# Mutations in a nanobody directed at a bacterial MoaF-like domain-containing protein

The target was a bacterial MoaF-like domain-containing protein: MPLQAILHTVIFRSRGIEMVAQATSPLDVGQVLEISFQPFTPRMTIHSEWELTVEIVSGDNVGFSDRVEYEAVAIRDNLVLLSWQEHIGSTIVHVLDFHSGEAHTVVTPDEGDVMRLKGCIENK

The starting nanobody, numbered sequentially rather than by an antibody scheme, was: EVQLQASGGGLVQAGGSLRLSCAASRSLFSLPAMGWYRQAPGKQRELVASILNDGSTNYPDSVKGRFAISRDNAENTVYLQMNSLKPEDTAVYYCNTPRSVVQSFWGQGTQVTVSS

The predicted pose of the binder on its target:
């Protein structure tokens, strides 16, 4: 699905016309993803079209987990924008490039500086 | 900005029980998650229990059924009840509360020693 078509459907508004978002999650129920960043590795388990659990499997916070409501948008073939907000207040945005195996991630904590990370995707 | 104080460790015989306490310097309502970790000499720190503010808990298989985490909001304290202790449970135990997916606030540890 082309990027412009998805973004246009989800966020486009015109005068007097509201475009309804028709995004379906490009992630499968039961899918497990890990992203290896240098300081830590999160694991995401997809429960539904709108819920996943993130668990930290290496790093300072190993074992931390949070069940969150997520949004995933297929920007284009093999390129997914994945985002959620954690109960601890952080906002997480991943750009997942399944062709290259790279993730580009922004973590915006409730307090403190934004973090910009690059990591490697593992589909489990 | 959170001070955590773990206590309640000590020497106990195998098969025995201990209850650890973690007192928090601010309201548990403002701490969406709390955890207990342990670290034995020469090993990496590992999670042994976690609890979210909705009461849901998580345990690794190595302690499941033997350890129980709970929170007491009135006492501003999180507990770890450890039963059926084994020598391999010997470690320094720490409590934490995550600040982000990368960082936590950590308490000072309390030593648990389980003799055979």
């Amino acid at each position: 699905m082309p990027l412009q078509a998805i973004l246009h459907t989800v966020i486009f508004r015109s005068r007097g016309i509201e475009m309804v978002a028709q995004a379906t999650s490009p992630l499968d129920v039961g899918q497990v993803l890990e992203i290896s960043f240098q300081p830590f590795t999160p694991r995401m388990t997809i429960h539904s079209e709108w819920e996943l659990t993130v668990e930290i499997v290496s790093g300072d916070n190993v074992g931390f987990s949070d069940r969150v409501e997520y949004e995933a948008v297929a920007i284009r073939d093999n390129l997914v924008l994945l985002s959620w907000q954690e109960h601890i207040g952080s906002t997480i945005v991943h750009v997942l490039d399944f062709h290259s195996g790279e993730a580009h991630t922004v973590v915006t904590p409730d307090e403190g500086d934004v973090m910009r990370l690059k990591g490697c995707i593992e589909n489990k | 900005e959170v001070q955590l104080q773990a206590s309640g460790g000590g020497l106990v015989q195998a098969g025995g029980s201990l209850r650890l306490s973690c007192a928090a310097s601010r309201s548990l309502f403002s701490l969406p998650a709390m955890g207990w970790y342990r670290q034995a000499p020469g090993k990496q720190r590992e999670l042994v229990a976690s609890i979210l503010n909705d009461g849901s808990t998580n345990y690794p298989d190595s302690v499941k059924g033997r350890f129980a985490i709970s929170r007491d909001n009135a006492e501003n304290t999180v507990y770890l009840q450890m039963n059926s202790l084994k020598p391999e449970d010997t470690a320094v135990y720490y409590c934490n509360t995550p600040r982000s997916v990368v960082q936590s606030f950590w308490g000072q540890g309390t030593q648990v020693t389980v003799s055979s």

All structures and binding outcomes described here were computed, and none was tested by experiment.

## R99G/S104N

The verdict on R99G/S104N was poorer predicted binding than for the starting design. In CDR3, R99 had grazed target E111 and S104 had hydrogen-bonded to target N61. The variant could not be placed reliably on the target, so the effects of a more flexible backbone at 99 and a larger side chain at 104 could not be separated.

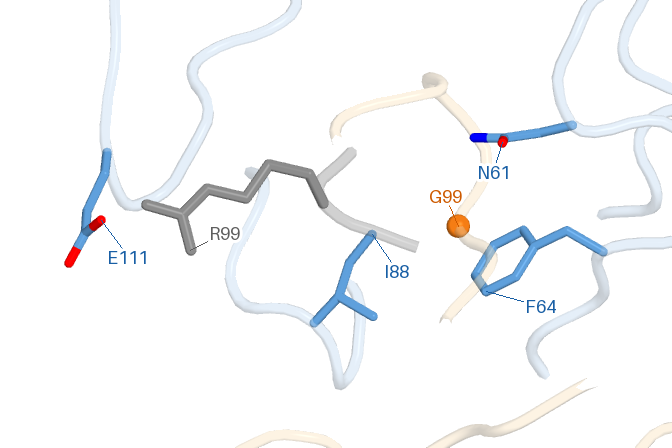
R99G overlaid on the earlier pose near target N61, F64, I88 and E111, with the old side chain gray, the new one orange and target residues blue. Dashes in these pictures mark polar contacts in a single prediction; the text goes by what most predictions agree on, which may be fewer bonds.

## R99F

Predicted binding by the R99F variant surpassed that of the starting design, and it became the current lead. Where arginine had only brushed target E111, phenylalanine made light contact with target I88, S90, P109 and E111. The ring may have suited this partly nonpolar patch better than a flexible, charged chain.

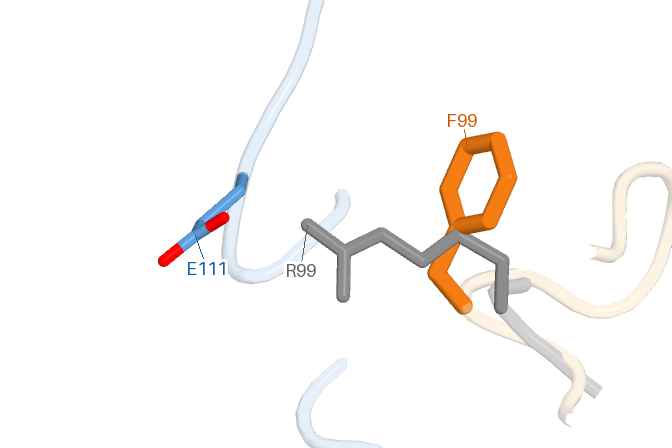
R99F shown with target E111.

## P98E/S100A

For the modelled complex, P98E/S100A was a strongly affinity-reducing change. In the lead's CDR3, P98 rested against target F64 and the backbone of S100 hydrogen-bonded to target N61. No dependable pose emerged for the variant. Replacing proline may have altered the loop's shape, but neither mutation was tested alone.

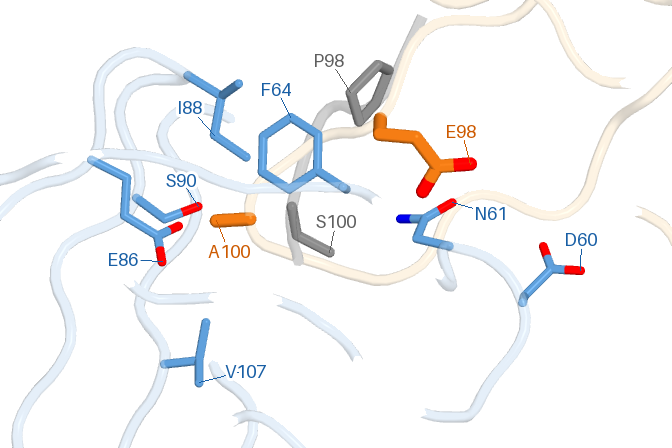
P98E/S100A overlaid on the earlier pose near target N61, F64, I88 and S90.

## A33F/P98E/S100A

The result for A33F/P98E/S100A was far poorer predicted binding than for the lead. A33, in CDR1, had only skimmed target F64 and I88, leaving possible room for a larger side chain. Adding phenylalanine there did not rescue the two CDR3 mutations, however, and the pose remained uncertain.

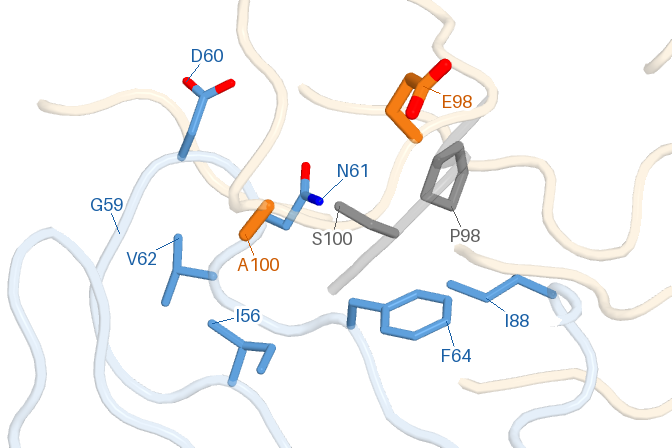
The P98E and S100A mutations overlaid on the earlier pose near target D60, N61, F64 and I88.

## F29S/A33F/P98E

Computed binding by the F29S/A33F/P98E variant far exceeded that of the current lead, which it replaced. F33 now lay firmly against target F64 and I88, plausibly filling nonpolar space that alanine had left open. E98 kept the contact with target F64 and added a hydrogen bond to target N61, which proline's side chain cannot form. Position 29, in CDR1, had no lasting target contact before or after.

The surrounding interface also shifted. Framework Y37 exchanged its hydrogen bonds to the backbone of target N61 and V62 for packing against N61, and binder S100 lost its bond to N61. Binder L47 gained a backbone hydrogen bond with target V62, and F99 settled against target E111. This variant differed from the preceding one only in having serine at both 29 and 100, so the value of A33F/P98E apparently depended on context.

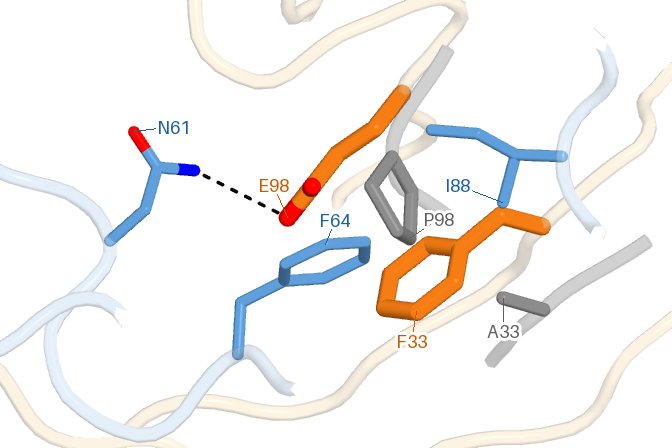
A33F and P98E shown with target N61, F64 and I88.

## F99S

In the predicted complex, F99S was a sharply affinity-reducing change. The phenylalanine ring had lain against target E111, and with serine no reliable pose was found. This single mutation suggested that a small polar group could not replace the ring's broad surface.

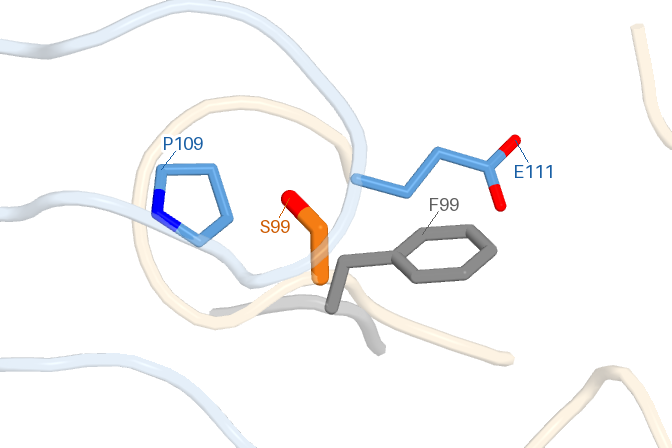
F99S overlaid on the earlier pose near target P109 and E111.

## F33W/V102I

F33W/V102I came out with much weaker predicted binding than the lead. W33 still met target F64 and I88, while I102, in CDR3, kept target F40 and M115 but exchanged V107 for L117. Binder S104 lost its hydrogen bond to target N61, and Y37 gained one. These modest changes did not readily explain so large a decline, although either enlarged side chain may have disturbed a close fit.

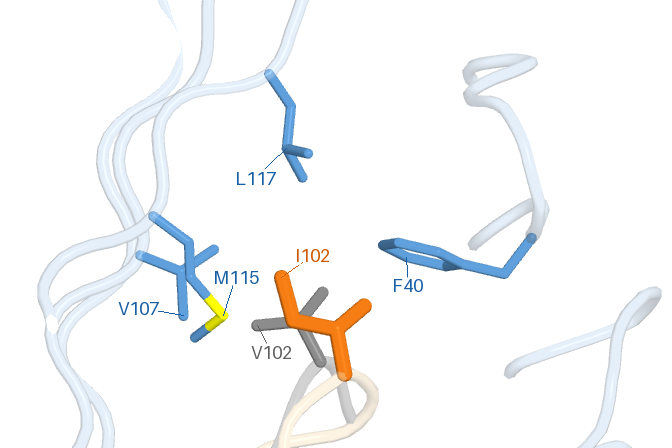
V102I shown with target F40, V107, M115 and L117.

## R26Q/S104T

Modelled binding by the R26Q/S104T variant trailed that of the current lead. R26, in CDR1, had formed a salt bridge with target E111, whereas neutral glutamine made no stable contact. S104 had hydrogen-bonded to target N61, which the branched threonine only grazed. Binder F99 also lost its packing against E111, though the V101 backbone gained a bond to N61. Either lost polar interaction could have contributed to the decline.

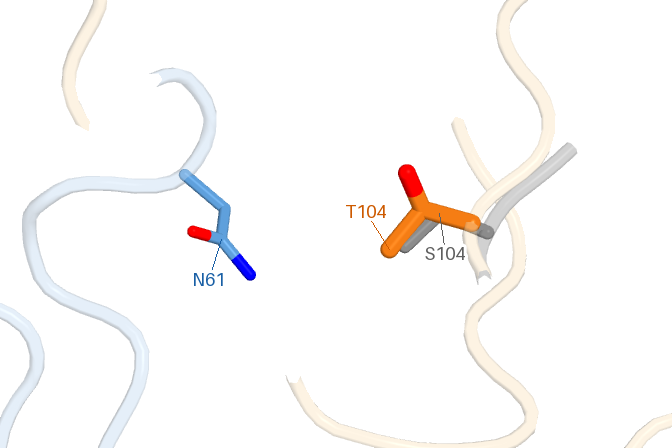
S104T shown with target N61.

## P32V/E98D/F99Y

For the computed complex, P32V/E98D/F99Y was a heavily affinity-reducing change. In the lead, P32 of CDR1 touched target I88, E98 engaged target N61 and F64, and F99 lay against target E111. The variant had no trustworthy pose. Losing proline's rigidity, shortening the acidic side chain and adding a hydroxyl to the ring were all possible causes.

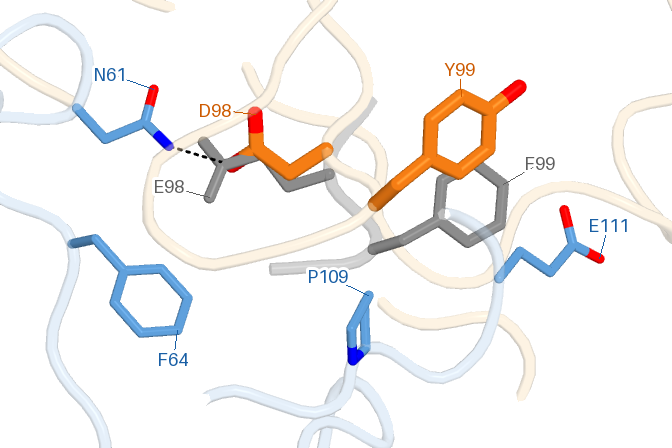
E98D and F99Y shown with target N61, F64, P109 and E111.

## F99T

The outcome for F99T was far poorer predicted binding. As with serine, replacing the ring that met target E111 left the nanobody without a well-defined position. Threonine's extra methyl group was apparently no substitute for an aromatic surface.

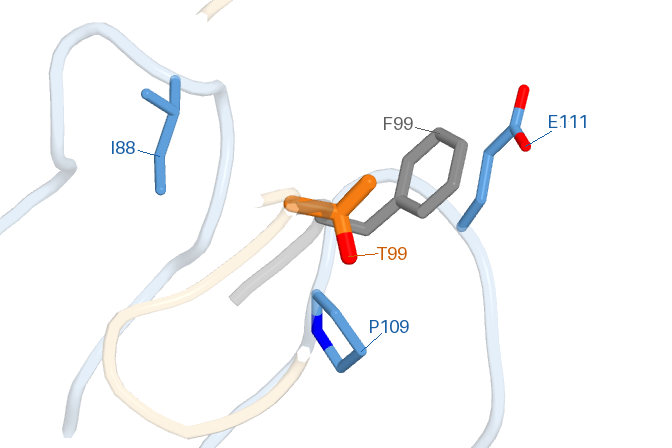
F99T shown with target I88, P109 and E111.

## P32T/E98V

Expected binding by the P32T/E98V variant fell far short of that of the current lead. T32 still touched target I88, and V98 still touched target F64, but valine could not hydrogen-bond to target N61. The contacts of binder Y37 with N61 and F99 with target E111 disappeared, as did the backbone bond between binder L47 and target V62. The V101 backbone gained a bond to N61. This pattern was consistent with glutamate helping to seat the interface, although P32T may also have contributed.

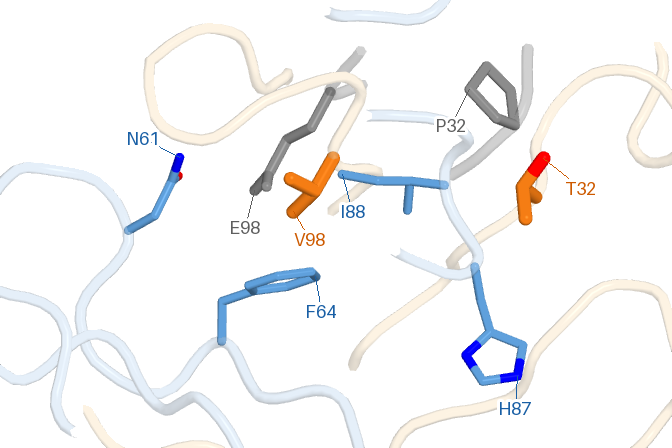
P32T/E98V shown with target N61, F64, H87 and I88.

## F99M/V102L

In the modelled complex, F99M/V102L was a strongly affinity-reducing change. M99 gave up the packing against target E111 and formed a backbone hydrogen bond to target S90. L102 kept target F40 and M115 and reached P39 and L117, but lost V107, as isoleucine had. Binder V101 also lost target F64, while framework R45 gained a bond to the backbone of target D60. The new contacts evidently did not compensate for what was lost.

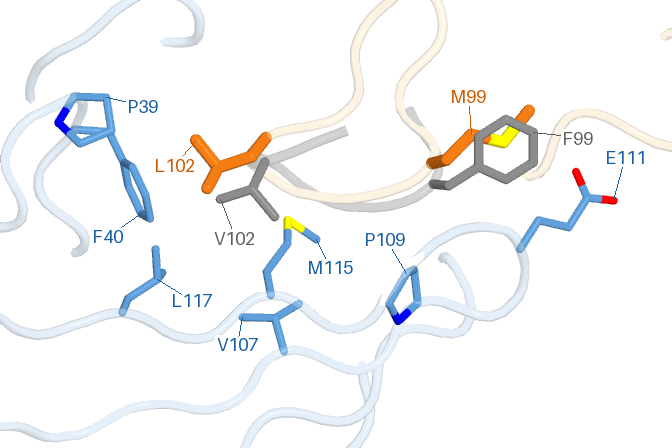
F99M/V102L shown with target P39, F40, V107, P109, E111, M115 and L117.

## S100A/Q103A

The verdict on S100A/Q103A was improved predicted binding, and it became the current lead. In CDR3, S100 had loosely touched target I88, S90, V107 and P109, and Q103 had skimmed target P109 and E111 to D113. Both alanines sat firmly against P109. Binder F99 gained a backbone hydrogen bond with target D110, while V101 closed against target N61 and R45 against target D60.

Small nonpolar side chains may have let the loop nestle against the proline ring. S100A had also appeared in two unfavorable variants, so alanine there was compatible with this background without being shown to help on its own.

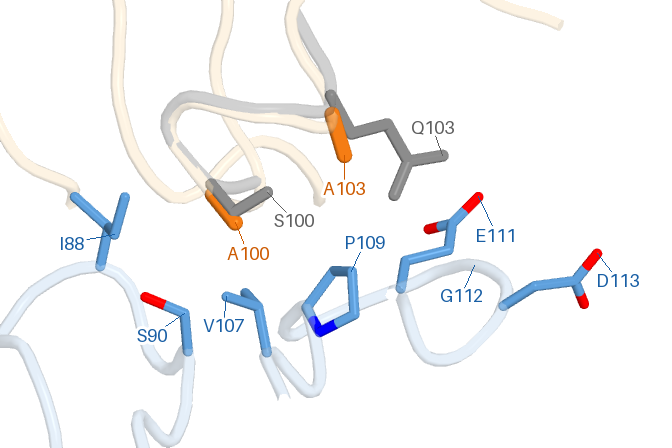
S100A/Q103A shown with target I88, S90, V107, P109 and E111 to D113.

## R26A/F99M

Predicted binding by the R26A/F99M variant lagged far behind that of the new lead. Both mutations affected partners of target E111: alanine could not form the salt bridge of R26, and methionine replaced the ring that lay against target D110 and E111. No reliable pose remained, possibly because this loop of the target had lost both supports at once.

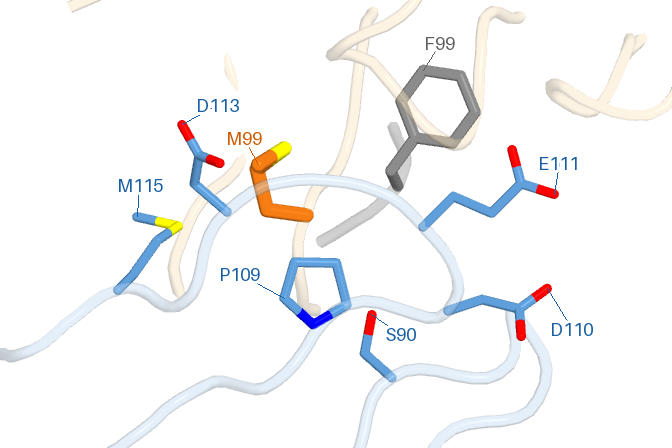
F99M shown with target S90, P109, D110, E111, D113 and M115.

## F99I

For the computed complex, F99I was a severely affinity-reducing change. F99 had provided both packing and a backbone hydrogen bond at the target's D110–E111 loop, and the isoleucine variant could not be positioned with confidence. Hydrophobicity alone therefore seemed insufficient, and the size or flat shape of the ring probably mattered.

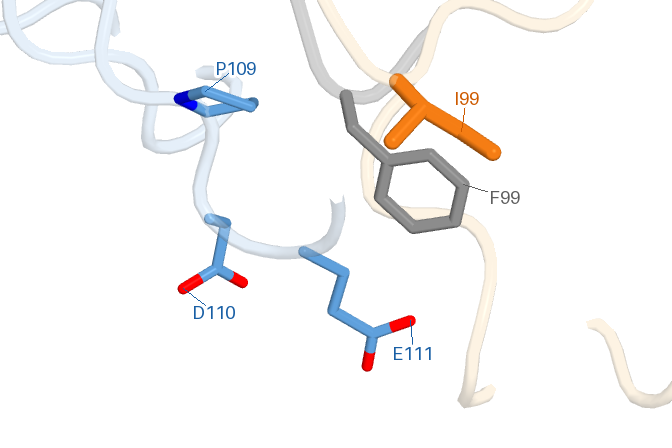
F99I shown with target P109, D110 and E111.

## F33L/E98I/F99R

The result for F33L/E98I/F99R was much poorer predicted binding than for the lead. L33 retained target F64 and I88, and I98 retained F64 but lost the hydrogen bond to target N61. R99 bonded to the backbone of target E111 in place of phenylalanine's contacts with D110 and E111. Framework Y37, Q44 and R45 lost their packing against target N61, V62 and D60, respectively. The interface appeared to have loosened broadly, though no one mutation could be held responsible.

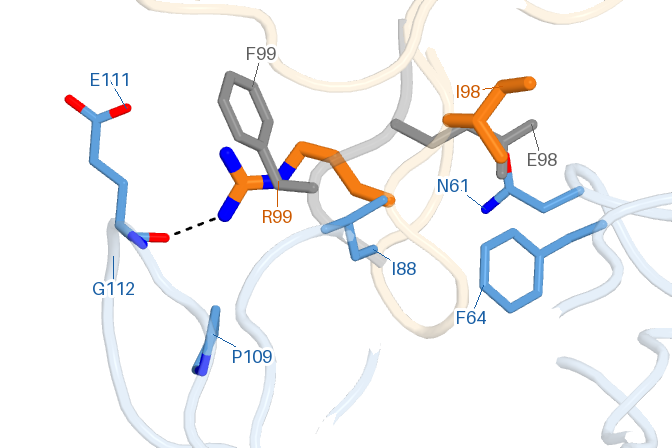
E98I and F99R, with the earlier binder overlaid on the new pose, near target N61, F64, I88, P109, E111 and G112.

## What the predictions favored at this target

The best design carried F29S/A33F/P98E/R99F/S100A/Q103A. It had a confidently modelled interface and was predicted to bind far better than the starting nanobody.

Its sequence was: EVQLQASGGGLVQAGGSLRLSCAASRSLSSLPFMGWYRQAPGKQRELVASILNDGSTNYPDSVKGRFAISRDNAENTVYLQMNSLKPEDTAVYYCNTEFAVVASFWGQGTQVTVSS

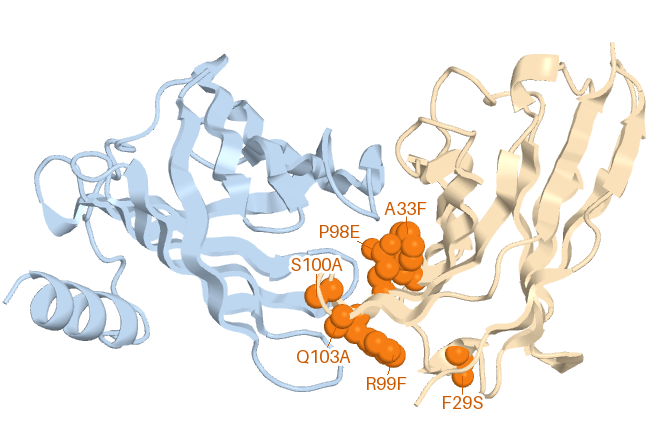
The final complex, with the target pale blue, the binder pale orange and side chains that differ from the start as orange spheres.

The predictions favored nonpolar side chains of the appropriate size against the target's hydrophobic surface. Binder P32 met target I88, and F33 covered F64 and I88. Binder V101 contacted target F40, I56, N61 and F64, while V102 fitted against F40, V107 and M115.

At the target's D60–G63 stretch, the favored arrangement was glutamate at binder position 98 and serine at 104, both hydrogen-bonded to N61, with framework Y37, Q44, R45, L47 and W106 alongside. At the target's P109–E111 loop, it was phenylalanine at 99, alanines at 100 and 103, and arginine at 26 to pair with E111.

The clearest change to avoid was replacing F99, since serine, threonine and isoleucine each sharply weakened predicted binding on their own. Variants that enlarged V102, replaced P32, F33, E98 or S104, or removed the charge of R26 also fared worse. Those mutations were only tested in combination, so the case against each was less certain.